Researcher: The target is the flagellar protein FliT from Simiduia: MSLVPHSQLRLVRIRKALEGALAAQEWDRLRQLDVDLMAALDQASDDPNRHPETLLSELAVIVDLYKDLVLSNELHRQTGGI
The starting nanobody, numbered sequentially along its chain, is: QVQLVESGGGLVRPGGSLRLSCAASGSTFRPFIMGWYRQAPGKQRELVARIIGSKFASYADSVKGRFTISRDNAKNAVYLQMNSLKPEDTAVYYCNAISLLGGAGQYWGQGTQVTVSS

Folding the sequences together gives this model.
């Protein structure tokens, strides 16, 4: 069992919540999770017990997710889904 | 609404240095990703440097070892220290931010000209 610290587990939970909210097109929730994600990343990066390799892997997933979020948000705005 | 404003561009000789600054407006704007892109005449805009959160920086191969991105969350600002500048670095440099708080998801500044010439 890999023992990642709570700070990294929180980051993973928020990333999964972002994935779910994007799939459901829950734009207000996505905006709140964006705030939560920034705080969670700072906490994980400052954690002395962090597992660097798994943290970097999670960052790669999050960056790819944010590319999808930006594209989906732009399509939403263009189609009048305000 | 969020606005990004770049500063610090200018004319510099090869081998010189410049420090670019980008300030973001907005009372609670703290974007997850900030970065610098550049566009030379006739070329596509390209990523130069990116910082994720407050600490995780990455760079284009062409600038590694010469450029350093850093971020000051208290001032809501991002910086690009550019050392050992080459004529090939001549471009308009754009600040970029990714955050859904402002509604748009992706934000761009107006750009600042960097010219490296003898």
């Amino acid at each position: 069992m890999s023992l990642v610290p709570h700070s990294q587990l929180r980051l993973v939970r928020i990333r999964k919540a972002l994935e779910g909210a994007l799939a459901a097109q829950e734009w207000d929730r996505l905006r709140q999770l964006d705030v939560d994600l920034m705080a969670a990343l700072d906490q994980a990066s400052d954690d002395p017990n962090r597992h660097p390799e798994t943290l970097l892997s999670e960052l790669a997933v999050i960056v790819d997710l944010y590319k999808d979020l930006v594209l989906s948000n732009e399509l939403h705005r263009q189609t009048g889904g305000i | 609404q969020v606005q990004l404003v770049e500063s610090g561009g200018g004319l510099v000789r090869p081998g010189g240095s410049l420090r670019l600054s980008c300030a973001a407006s907005g009372s609670t704007f703290r974007p997850f990703i900030m970065g610098w892109y550049r566009q030379a005449p006739g070329k596509q805009r390209e990523l130069v440097a990116r910082i994720i959160g407050s600490k995780f920086a990455s760079y284009a191969d062409s600038v590694k070892g010469r450029f350093t991105i850093s971020r000051d969350n208290a001032k809501n600002a991002v910086y690009l220290q550019m050392n050992s500048l080459k004529p090939e670095d001549t471009a308009v440099y754009y600040c970029n931010a990714i955050s859904l708080l402002g509604g748009a998801g992706q934000y761009w500044g107006q750009g600042t000209q960097v010219t490296v010439s003898s």

Modeller: Every structure and outcome here is a model's prediction, untested by experiment.

Researcher: True or false: relative to the starting design, our reference, P31I+Q106M would favor binding.

Modeller: False; predicted binding is about the same. Position 31 in CDR1 only grazes target M38, and 106 in CDR3 only grazes target V70, before and after. New packing appears elsewhere, without a net benefit.

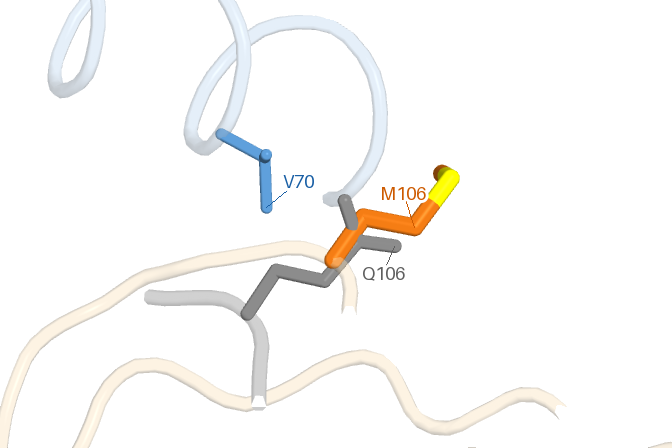
Q106M beside target V70, with the old side chain gray, the new one orange and target residues blue. Throughout, dashed lines are the polar contacts of just the one model drawn; the description keeps to bonds found in a majority of the models.

Researcher: I need a binder at least as good as the reference. Does F32L+L100M clear that bar?

Modeller: Yes, it is predicted to surpass it, and becomes the reference. In CDR1, L32 keeps target L37, L41 and Y66, trading I62 for M38. In CDR3, M100 keeps target L69 and leaves L30 for W27, R31, D34 and N73. Both remain hydrophobic, and this variant alone cannot divide the credit.

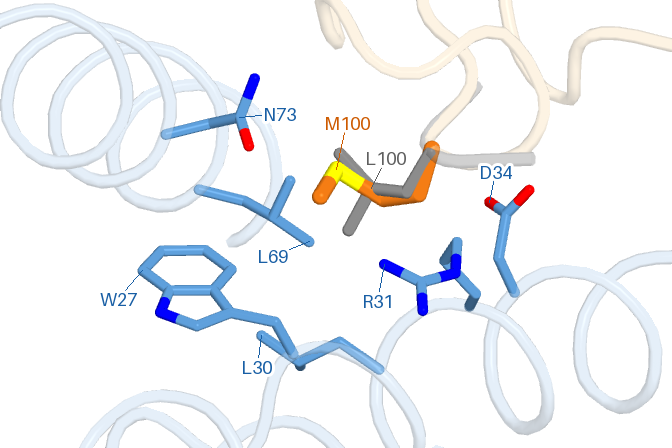
L100M with target W27, L30, R31, D34, L69 and N73.

Researcher: Would G53V+M100N strengthen the grip?

Modeller: No, predicted binding is far weaker, with no reliable placement of the binder. Valine adds bulk in CDR2 near target M38 and L41, while asparagine makes a hydrophobic contact polar. Either could be responsible.

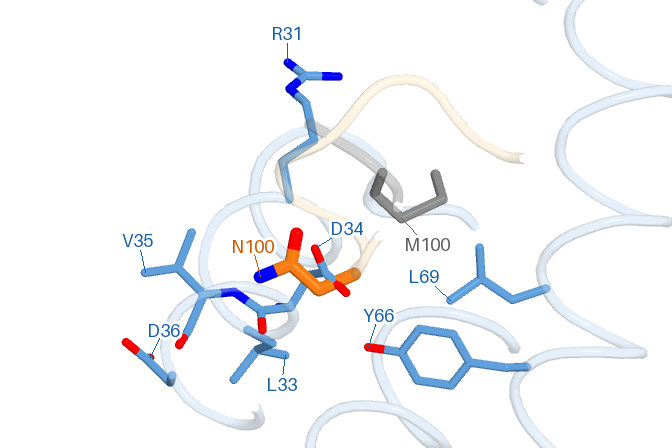
M100N overlaid on the reference pose, near target R31, D34, Y66 and L69.

Researcher: True or false: G102D would favor binding.

Modeller: False; predicted binding hardly changes. Neither residue at this CDR3 position touches the target consistently, which may be why a charge is tolerated.

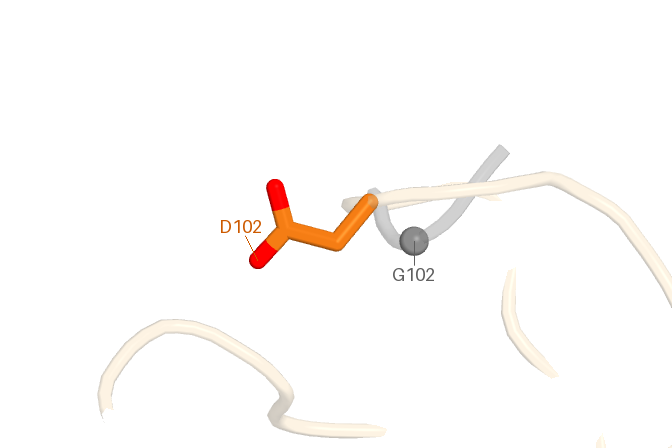
G102D, with no target residue close enough to draw.

Researcher: Does G53I+K55R at least match the reference?

Modeller: No, it is predicted to fall short. R55 keeps the CDR2 salt bridge to target D46 and adds packing on S45. I53 presses on target L41 and D42, and binder S99 loses its hydrogen bond to target D34. Crowding at 53 is plausible but unproven.

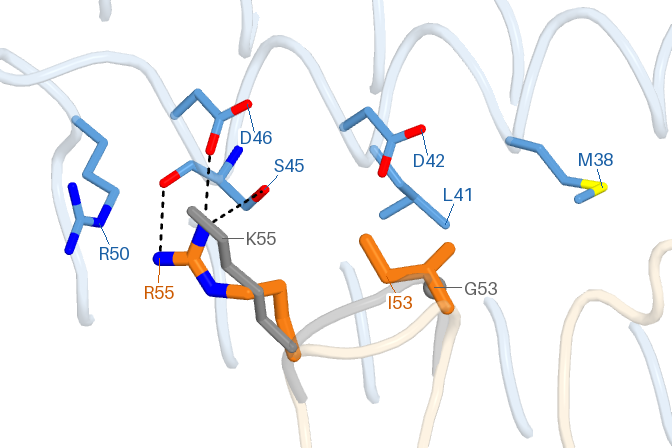
G53I+K55R near target M38, L41, D42, S45 and D46.

Researcher: Would K55S tighten binding?

Modeller: No, modelled binding stays roughly where it was. A hydrogen bond to target S45 replaces the salt bridge to D46, so that bridge seems dispensable.

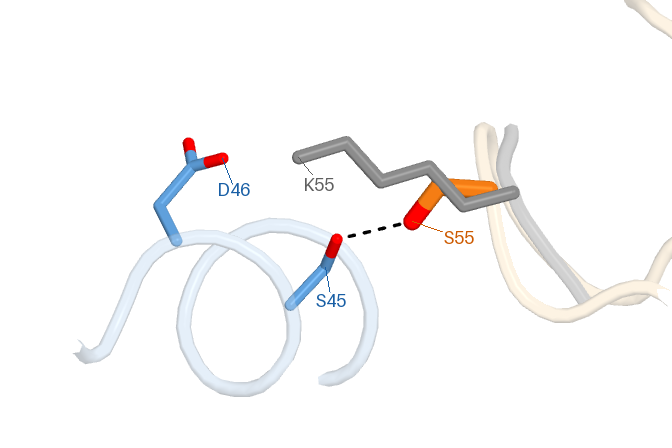
K55S with target S45 and D46.

Researcher: True or false: I52V+M100E would favor binding.

Modeller: False; it is predicted to disfavor it. The shorter V52 in CDR2 holds target L59 but loses V63. E100 keeps target R31 and L69 but loses W27, D34 and N73. Reduced packing or a carboxylate near acidic D34 could explain the decline.

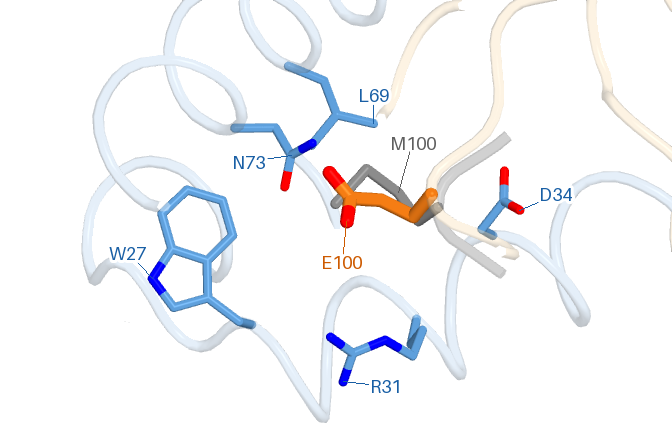
M100E with target W27, R31, D34, L69 and N73.

Researcher: Is F56R at least as good as the reference?

Modeller: No, its predicted binding is weaker. The CDR2 phenylalanine lies against target L41, S45, L55 and L59. Arginine loses L41 and L55 and brings positive charge near the target's R50, probably a poor exchange on this leucine-rich patch.

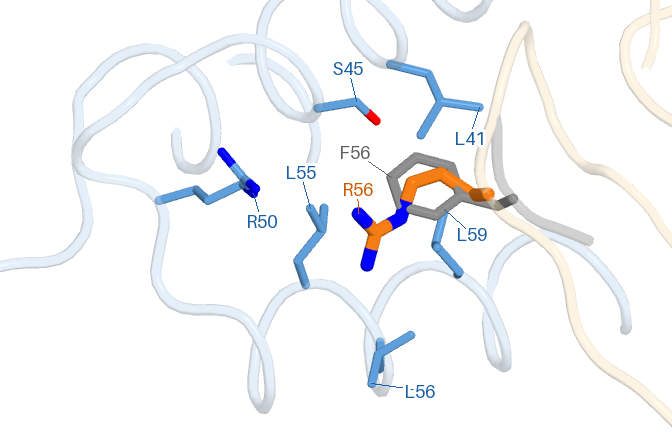
F56R with target L41, S45, R50, L55 and L59.

Researcher: Would L32M strengthen the grip?

Modeller: No, the prediction is much the same. Methionine loses target L41 but keeps L37, M38 and Y66, apparently enough hydrophobic contact to substitute for leucine.

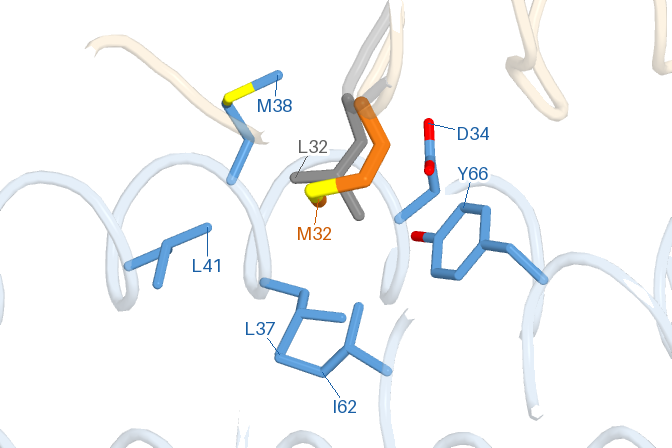
L32M with target L37, M38, L41 and Y66.

Researcher: True or false: F56M+S99K would favor binding.

Modeller: False; predicted binding weakens. M56 keeps target S45, L55 and L59 but, like arginine, loses L41. In CDR3, K99 gives up serine's hydrogen bond to target D34 and merely brushes V70. That bond also disappears with L32M at no evident cost, so its loss alone is an unlikely explanation.

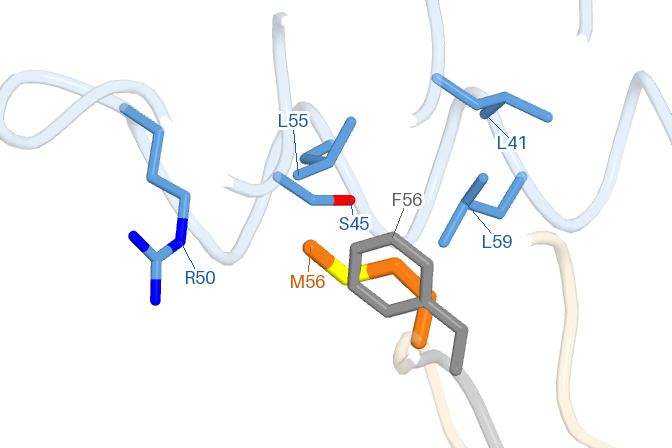
F56M with target L41, S45, L55 and L59.

Researcher: Does F56Y+I98V meet the reference's standard?

Modeller: Yes, it is predicted to match it. Tyrosine preserves the ring's packing, reaches target L56 and hydrogen-bonds to S45. In CDR3, the smaller V98 loosens contact with target Y66 and V70. The substitutions may offset each other, or both may be neutral.

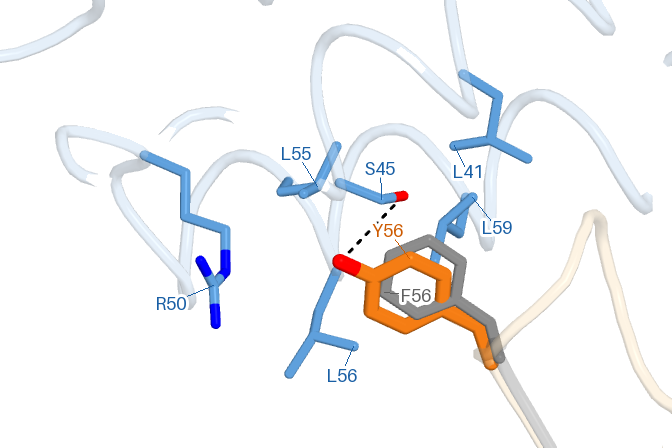
F56Y with target L41, S45, L55, L56 and L59.

Researcher: Would R50K+F56L improve the hold?

Modeller: No, predicted binding drops sharply, leaving no dependable pose. Binder R50 in CDR2 only skims target V63, and lysine keeps its charge. I suspect the loss of the ring at 56, though this pair cannot establish that.

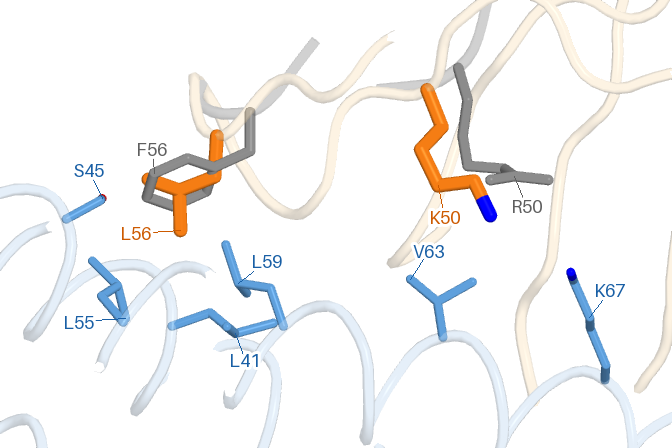
R50K+F56L near target L41, L55, L59, V63 and K67.

Researcher: True or false: R30N+K55D would favor binding.

Modeller: False; predicted binding is essentially unaffected. N30 in CDR1 loses the salt bridge to target D42 and most contact with M38. D55 hydrogen-bonds to target S45 but sits near the like-charged D46. Neither salt bridge appears essential.

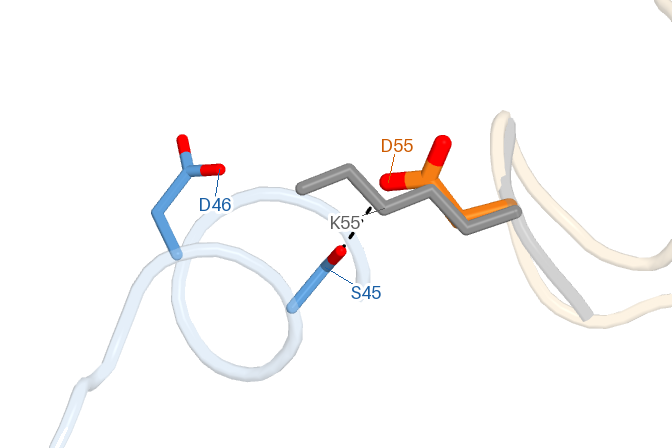
K55D with target S45 and D46.

Researcher: Does R50F+G53R clear the bar?

Modeller: No, it is predicted to fall far short, without a trustworthy pose. Phenylalanine removes a charge near target V63, and arginine adds a long side chain near target M38 and L41. Every variant enlarging G53 has fared worse, suggesting limited room, although each carried another substitution.

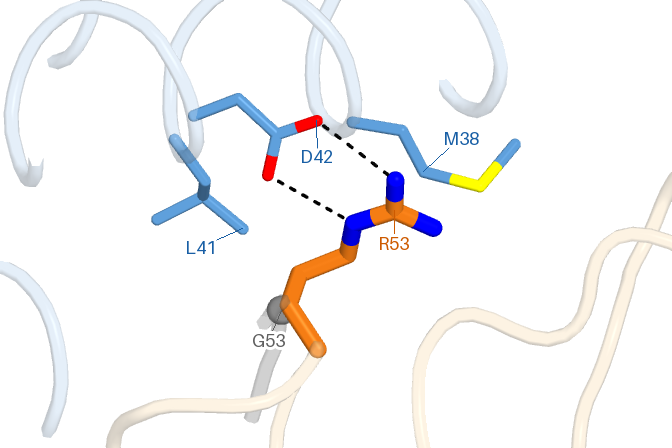
G53R near target M38, L41 and D42.

Researcher: Would I52L strengthen the grip?

Modeller: No, computed binding stays about level. Leucine covers target L59 and V63 as isoleucine does, so the branching seems unimportant.

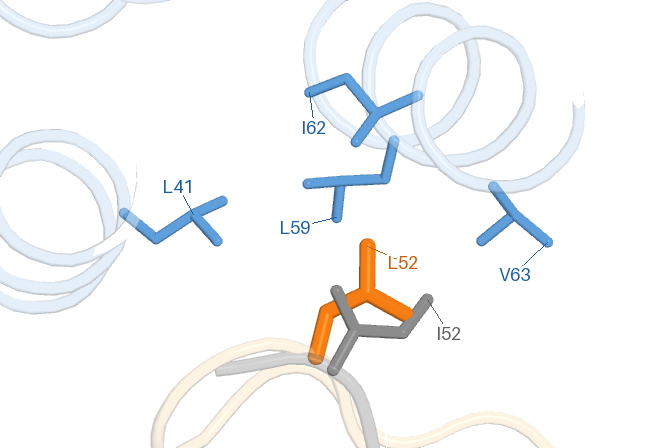
I52L with target L41, L59, I62 and V63.

Researcher: True or false: R50G+G103S would favor binding.

Modeller: False; it is predicted to weaken it. G50 loses the light touch on target V63, while S103 in CDR3 keeps the backbone hydrogen bond to target N73. The contacts don't explain this, though adding or removing glycine can alter backbone flexibility.

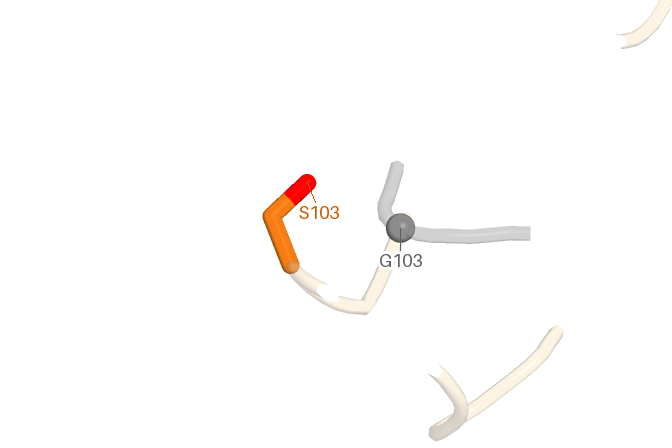
G103S, with no target residue close enough to draw.

Researcher: Is R50L+G105L at least the reference's equal?

Modeller: Yes, the prediction is about even. L50 makes no stable target contact, so arginine is not indispensable there. L105 in CDR3 packs against target L69, V70 and N73, where glycine made little contact, but other contacts fade, including binder M100's with target N73.

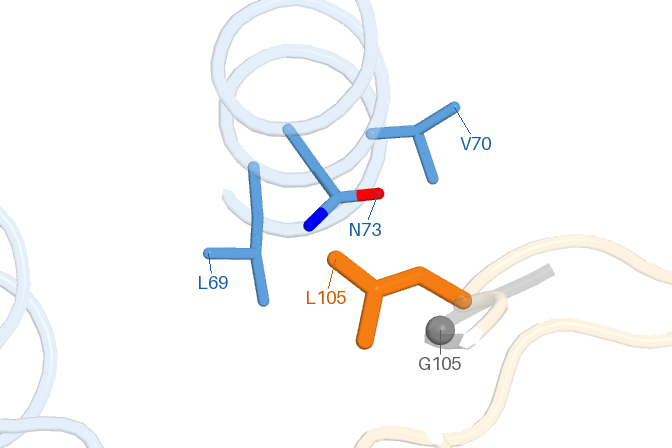
G105L with target L69, V70 and N73.

Researcher: Would M100L tighten binding?

Modeller: Yes, predicted binding strengthens, making this the reference. Leucine keeps target D34 and L69 and exchanges W27, R31 and N73 for L30 and Y66, perhaps a better hydrophobic seat. The gain comes despite losing binder R30's salt bridge and S99's hydrogen bond. Only F32L now differs from the start, so it earns credit for the improvement so far.

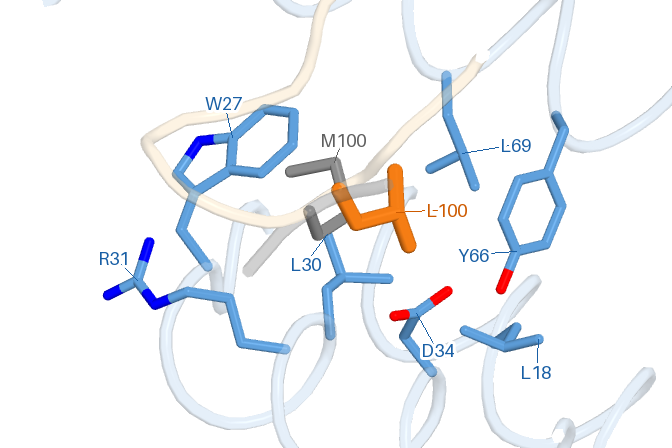
M100L with target W27, L30, R31, D34, Y66 and L69.

Researcher: True or false: S54N+L100M would favor binding.

Modeller: True, by prediction, and it becomes the reference. N54 in CDR2 hydrogen-bonds to target D42 as serine did, and M100 retains leucine's partners. Binder I98 gains packing on target V70, and binder A104 on L69 and V70. Only S54N separates this from the earlier F32L+L100M reference, which points to asparagine as the helpful change, though its own contacts don't show why.

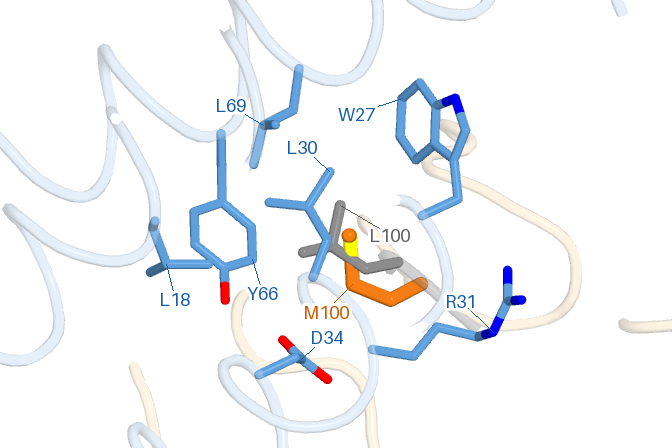
L100M with target L30, D34, Y66 and L69.

Researcher: Which design is best overall?

Modeller: The one carrying F32L+S54N+L100M. Its predicted binding is far better than the start's, with moderate confidence in the interface: QVQLVESGGGLVRPGGSLRLSCAASGSTFRPLIMGWYRQAPGKQRELVARIIGNKFASYADSVKGRFTISRDNAKNAVYLQMNSLKPEDTAVYYCNAISMLGGAGQYWGQGTQVTVSS

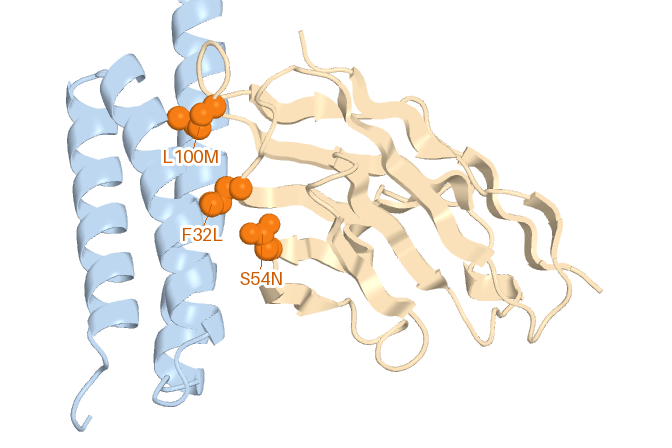
The final complex, target pale blue and binder pale orange, with side chains that differ from the start as orange spheres.

Researcher: What does this target want from a binder?

Modeller: The predictions favor hydrophobic coverage of its helices. At binder position 32, leucine or methionine suits target L37, M38 and Y66. At 52, isoleucine or leucine spans target L59 and V63, with binder I33 and I98 against Y66 nearby. At 56, phenylalanine or tyrosine covers target L41, L55 and L59. At 100, leucine or methionine fits against target L30, Y66 and L69. Among polar contacts, they favor asparagine at 54 facing target D42, while the salt bridges from binder 30 and 55 appear optional.

They disfavor arginine at 56. More tentatively, since the evidence comes from paired substitutions, they argue against other non-aromatic residues at 56, anything larger than glycine at 53, and polar or acidic side chains at 100.